Interviewer: The target is a cupredoxin domain-containing protein from Streptomyces: MPDVSMANHAFAPAELPVLAGETVTWTNDEDGEPHTVTSDTGLWDSGVIEAGASFSRMFSAPGMFRYHCGIHPEMTGAILVT

The starting design is a 76-residue minibinder: QLTLTAELLSDGSIKITDPEGESITRKVDKDGNFQKESTIPARGKIERVSEDELRMTITYTVRGETRTRTALLRLQ

In silico complex, binder last:
């Protein structure tokens, strides 16, 4: 099950390999800190994910999908879909 | 069966590119290891597995459980 933790103002892992058709779940594991998962192209955005909450998205096409936290822009990541 | 491709750069970095031309570049040490941050929850390794293929492995920890995910890369 592909998952990403948001903690310490970082996405862990920053690069996540997945297979086409898999759903990725981001969980905010950082108490008291809101985060977002915002695509670098602007095509998708989780909205605010409060501490303890999760956001999920299926990736159906192969490619590299970069994203960042809209609240903490230096938090960056990528989903590598094959 | 689209494949991410990899190119070894002159400074020792590896550039990984998708079919649309989007790319990331990671500096690796002599054993192929890399981390975006100096945290324990996530680390990566790129290793050659054949003449023209690399395997990228990401090992990370989520809520106390270790995860491992891999991708094959076509070496350019």

Where do they meet?

Designer: Mostly along the target's strands. Binder strands 2 and 3 lie by target Met64, Arg66 and Glu15, while strands 5 and 6 cover target Pro13, Leu16 and Pro17 and reach the acidic Asp3 and Glu22. All the structures and outcomes here are computed predictions, untested by experiment.

Interviewer: How does the binder fare with leucine in place of Ile24, on strand 3?

Designer: It ranks higher and becomes the template, the design that further mutations build on. Isoleucine touches target Glu15 and Met64; leucine keeps only Met64. Binder Glu22 also settles against Met64, while binder Leu4 loses target Leu80. Moving the branch away from the backbone may improve the fit around the methionine.

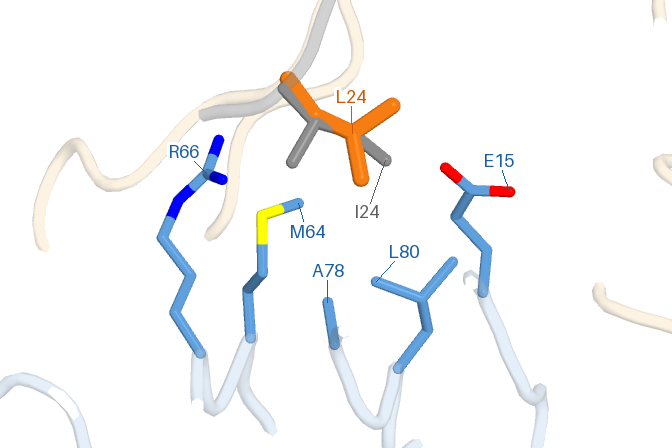
Leucine (orange) in place of Ile24 (gray), with target residues in blue, including Glu15 and Met64. In every panel, a dashed line is a polar contact in that particular model; only those that persist from model to model count as bonds in the text.

Interviewer: And proline in place of Arg26, on the same strand?

Designer: A large predicted loss. Arginine forms a salt bridge with target Glu15, and the proline candidate has no reliable placement. Proline removes both the charge and a backbone hydrogen bond donor, so the strand itself may suffer.

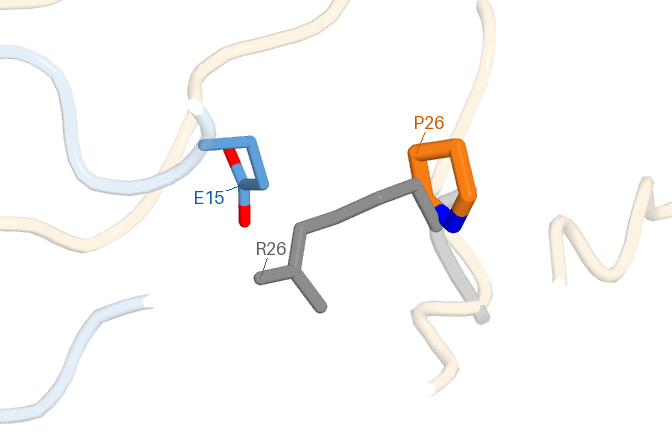
Proline in place of Arg26, overlaid on the earlier pose beside target Glu15.

Interviewer: What about methionine in place of Arg67, on strand 6?

Designer: That ranks far lower. The salt bridge to target Asp3 disappears, and the binder sits differently, with methionine against target Pro73 and Glu74. The charge pair probably helps set the orientation.

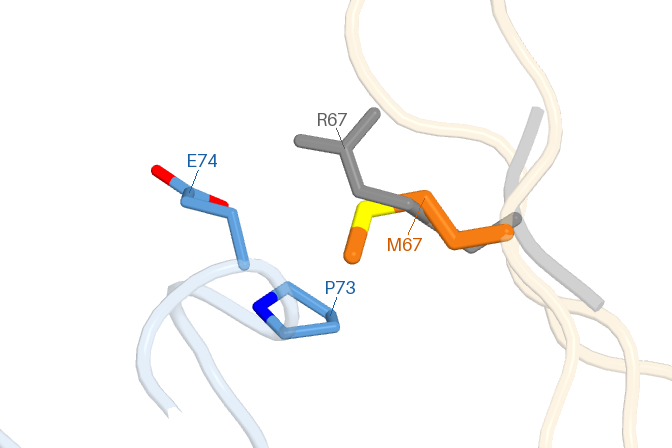
Methionine in place of Arg67 near target Pro73 and Glu74, with the old binder overlaid on the new pose.

Interviewer: Further along that strand, leucine in place of Arg69?

Designer: It is predicted to weaken binding sharply. Arginine lies against target Pro2, Leu16 and Pro17, hydrogen bonds to the Pro17 backbone and pairs with target Glu22. Leucine cannot supply those polar links, which may be why the docking becomes uncertain.

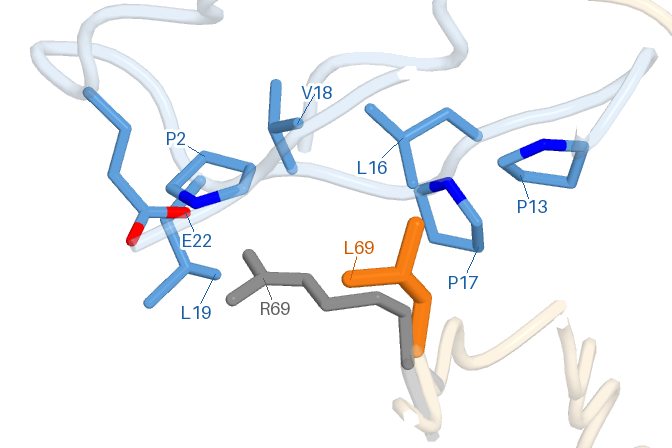
Leucine in place of Arg69, overlaid on the earlier pose near target Leu16, Pro17 and Glu22.

Interviewer: What does methionine in place of Tyr60 do on strand 5?

Designer: It makes a much poorer predicted binder. Tyrosine rests on target Pro13 and Leu16 and hydrogen bonds to both the side chain and backbone of target Asp3. Methionine has neither ring nor hydroxyl, and no convincing complex emerges.

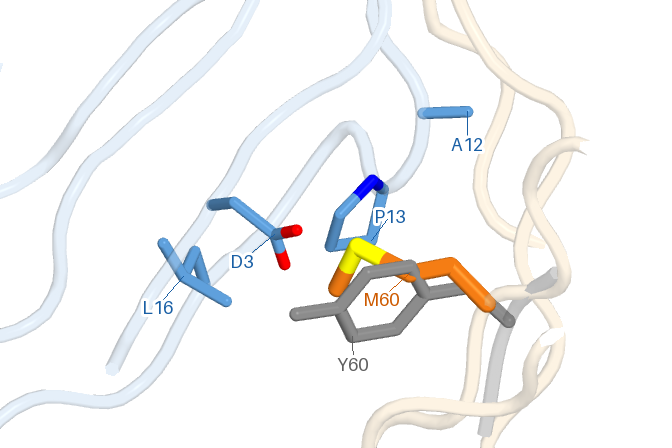
Methionine in place of Tyr60, overlaid on the earlier pose near target Asp3, Pro13 and Leu16.

Interviewer: And tryptophan in place of Arg69?

Designer: This candidate ranks far lower, with no dependable pose. Tryptophan offers plenty of surface for the target's prolines but no charge for its Glu22, suggesting that bulk cannot replace arginine's polar tip.

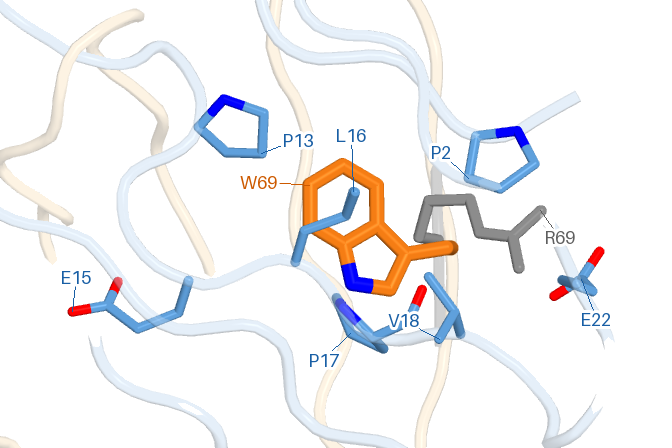
Tryptophan in place of Arg69, overlaid on the earlier pose near target Pro2, Pro17 and Glu22.

Interviewer: Suppose we have asparagine in place of Thr39, in a loop, with phenylalanine in place of Tyr60?

Designer: The predicted loss is large, and the placement doubtful. Thr39 only grazes target Asn8, whereas phenylalanine lacks the hydroxyl that bonds to target Asp3. I suspect the hydroxyl, though this pair doesn't separate the mutations.

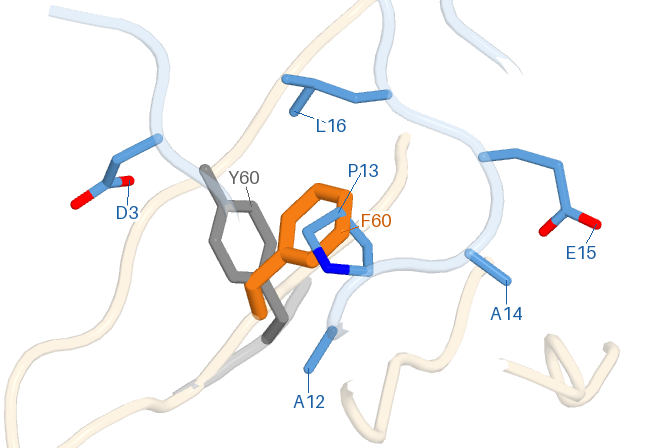
Phenylalanine in place of Tyr60, overlaid on the earlier pose near target Asp3, Pro13 and Leu16.

Interviewer: How about aspartate in place of the binder's Glu22, on strand 3, and leucine in place of Ile40, in the loop?

Designer: The ranking is about level, so the template stays. Aspartate keeps the salt bridge to target Arg66 but loses Met64. Leucine keeps target Ala7, Asn8 and Ala12 and adds Ala10. The effects may cancel, or both may be small.

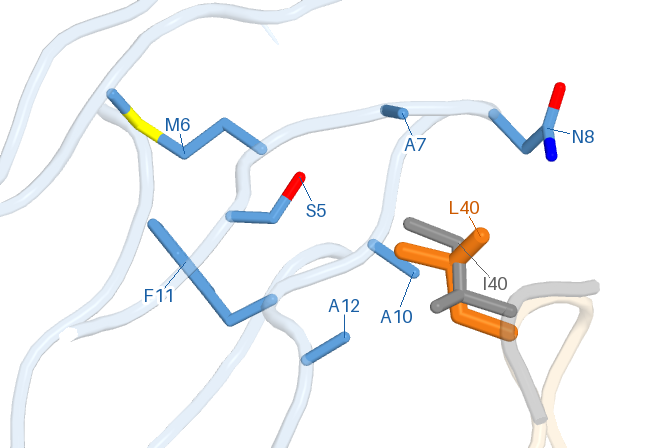
Leucine in place of Ile40, with target Ala7, Asn8, Ala10 and Ala12.

Interviewer: Phenylalanine in place of Leu24, together with phenylalanine in place of Arg63, in another loop?

Designer: Together they rank far lower, and the binder cannot be placed with confidence. A ring might crowd target Met64 where leucine fits, and removing Arg63 forfeits salt bridges to target Asp3 and Asp29. Either could be responsible.

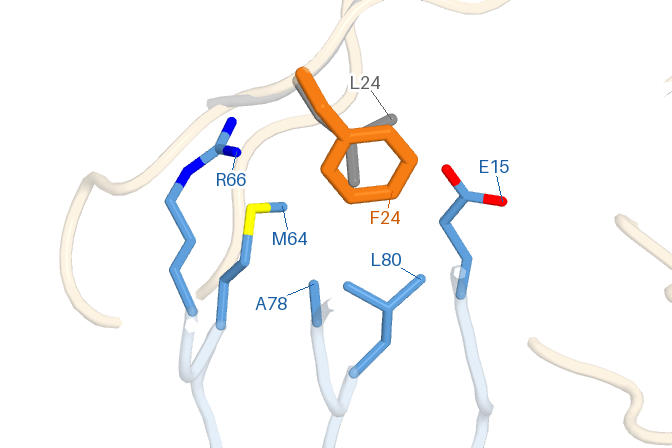
Phenylalanine in place of Leu24, overlaid on the earlier pose near target Glu15 and Met64.

Interviewer: What happens with arginine in place of Ile40?

Designer: A predicted gain, and this becomes the template. Like isoleucine, arginine touches target Ala7 and Ala12, but it trades the Asn8 contact for a hydrogen bond to target Ser5. A long chain with a polar end seems to suit this mixed surface.

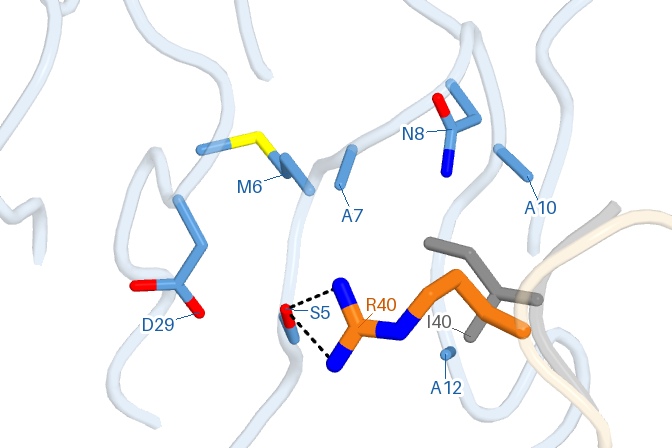
Arginine in place of Ile40, with target Ser5, Ala7 and Ala12.

Interviewer: On strand 2, threonine in place of Asp18?

Designer: That is a far poorer predicted binder. Aspartate touches target Gly63 and Met64 and hydrogen bonds to the Met64 backbone. Threonine keeps only the Met64 packing, so the lost bond is a likely cause.

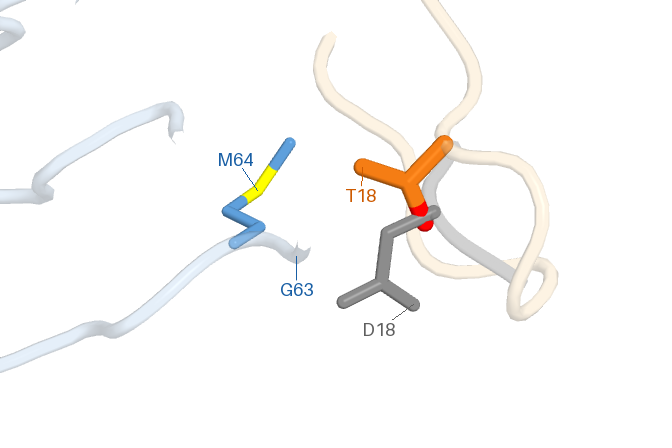
Threonine in place of Asp18, with target Gly63 and Met64.

Interviewer: And glutamate in place of Val62, on strand 5?

Designer: It ranks much lower, with no settled pose. Valine only brushes target Asp3, Ser5 and Asp29, so lost packing explains little. More plausibly, the two aspartates repel the added negative charge.

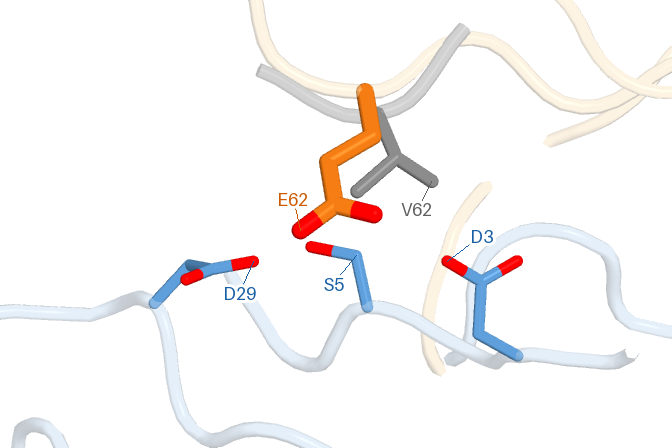
Glutamate in place of Val62, overlaid on the earlier pose near target Asp3, Ser5 and Asp29.

Interviewer: What about arginine in place of Val62, with phenylalanine in place of Tyr60?

Designer: The pair is predicted to weaken binding greatly, and the docking is unreliable. Arginine might complement those target aspartates, but the tyrosine's bonds to Asp3 are gone again. Both candidates with phenylalanine there fare badly, although neither isolates it.

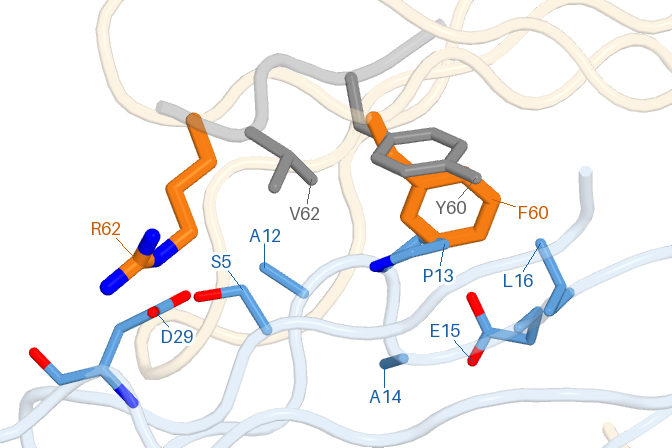
Phenylalanine in place of Tyr60 and arginine in place of Val62, overlaid on the earlier pose near target Ser5, Pro13 and Asp29.

Interviewer: On strand 6, lysine in place of Arg69 and isoleucine in place of Thr70?

Designer: A large predicted loss, without a trustworthy pose. Thr70 hardly reaches target Pro17. Lysine keeps the charge but lacks arginine's broad, flat head, which may be needed to engage target Glu22 and the Pro17 backbone together. The isoleucine could also contribute.

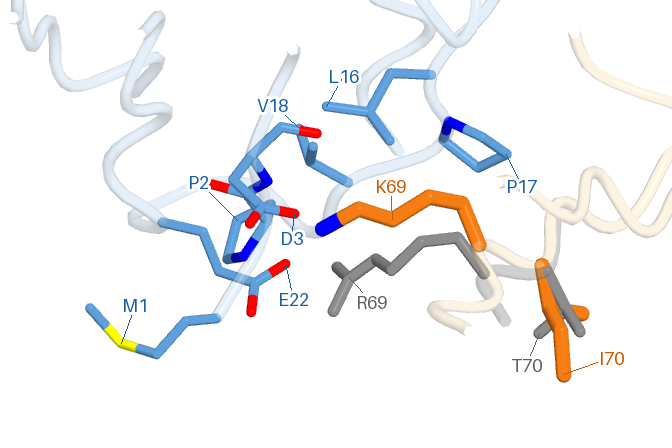
Lysine in place of Arg69 and isoleucine in place of Thr70, overlaid on the earlier pose near target Pro17 and Glu22.

Interviewer: In the loop, alanine in place of Ser38 and asparagine in place of Thr39?

Designer: This candidate ranks far higher and becomes the template. Direct contacts don't explain it: the old residues skim target Ala10 and Asn8, alanine makes no lasting contact, and asparagine just brushes Ala10.

Their neighbours change, though. Binder Arg40 leaves target Ser5 and Ala7 for Ala14 and a salt bridge with Glu15. Binder Pro41 gains target Ala10, and binder Lys36 loses Ala14. The benefit may come from a rearranged loop, and neither mutation can take sole credit.

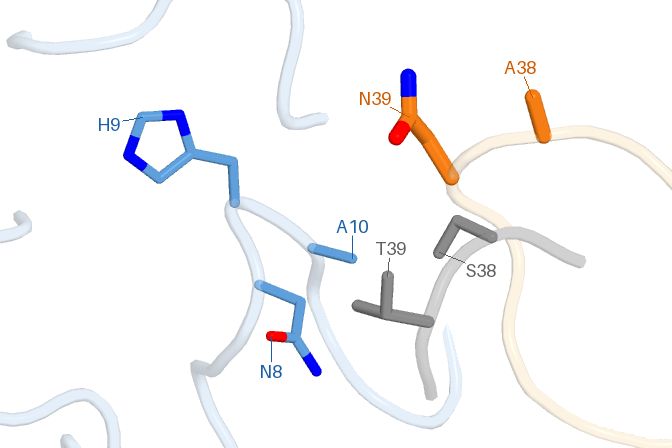
Alanine in place of Ser38 and asparagine in place of Thr39 near target Asn8, His9 and Ala10, with the old binder overlaid on the new pose.

Interviewer: How does phenylalanine in place of the binder's Glu22 compare?

Designer: Essentially a tie, so it isn't carried forward. The ring keeps target Met64 and adds Thr41, perhaps making up for the lost salt bridge to target Arg66.

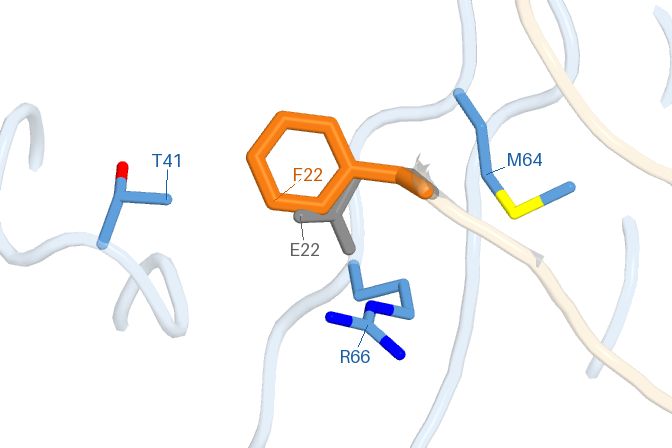
Phenylalanine in place of binder Glu22, with target Thr41, Met64 and Arg66.

Interviewer: And leucine in place of Ile16, on strand 2, with isoleucine in place of Arg63?

Designer: They rank far lower. Leucine scarcely reaches target Met64, which Ile16 rests against, and position 63 loses its salt bridge to target Asp29. The binder shifts, separating its Glu22, Arg40 and Pro41 from target Met64, Glu15 and Ala10, respectively. Either mutation could start that slip.

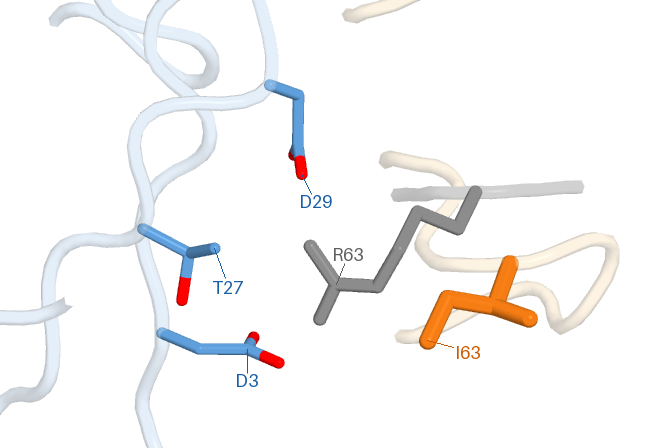
Isoleucine in place of Arg63, with target Asp3, Thr27 and Asp29.

Interviewer: What about alanine in place of Leu24?

Designer: It is predicted to weaken binding substantially. Both residues touch target Met64, but a lone methyl group probably fills too little of the space beside it.

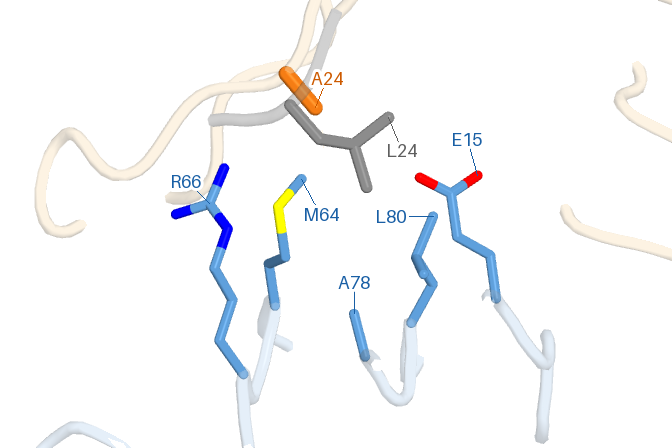
Alanine in place of Leu24, with target Glu15, Met64 and Leu80.

Interviewer: Which design comes out best overall?

Designer: The one with leucine in place of Ile24, alanine in place of Ser38, asparagine in place of Thr39 and arginine in place of Ile40. It ranks far above the start, with a confidently predicted interface. Its sequence is: QLTLTAELLSDGSIKITDPEGESLTRKVDKDGNFQKEANRPARGKIERVSEDELRMTITYTVRGETRTRTALLRLQ

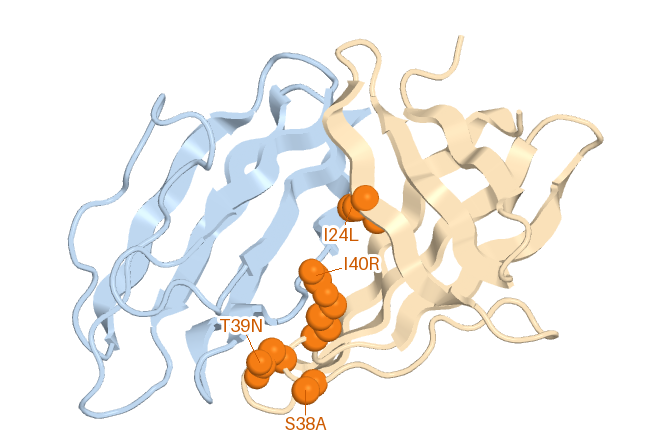
The whole final complex, with the target pale blue, the binder pale orange and side chains that differ from the start as orange spheres.

Interviewer: So what does this target want from a binder?

Designer: The predictions favor arginines facing its acids: binder Arg26 and Arg40 at target Glu15, Arg63 at Asp29, Arg67 at Asp3, and Arg69 at Glu22. They also favor binder Tyr60, which, like Arg69, combines hydrogen bonding with packing on the target's proline-rich patch.

Around target Met64, they prefer a medium-sized hydrophobic side chain, leucine, at binder position 24, alongside Ile16 and the hydrogen bond from Asp18. Binder position 22 is more tolerant, and the loop does best with Ala38 and Asn39 together.

On the binder, they argue against giving up the Tyr60 hydroxyl or those arginines, shrinking Leu24 to alanine, putting proline at position 26, or placing an acid at position 62 beside the target's aspartates.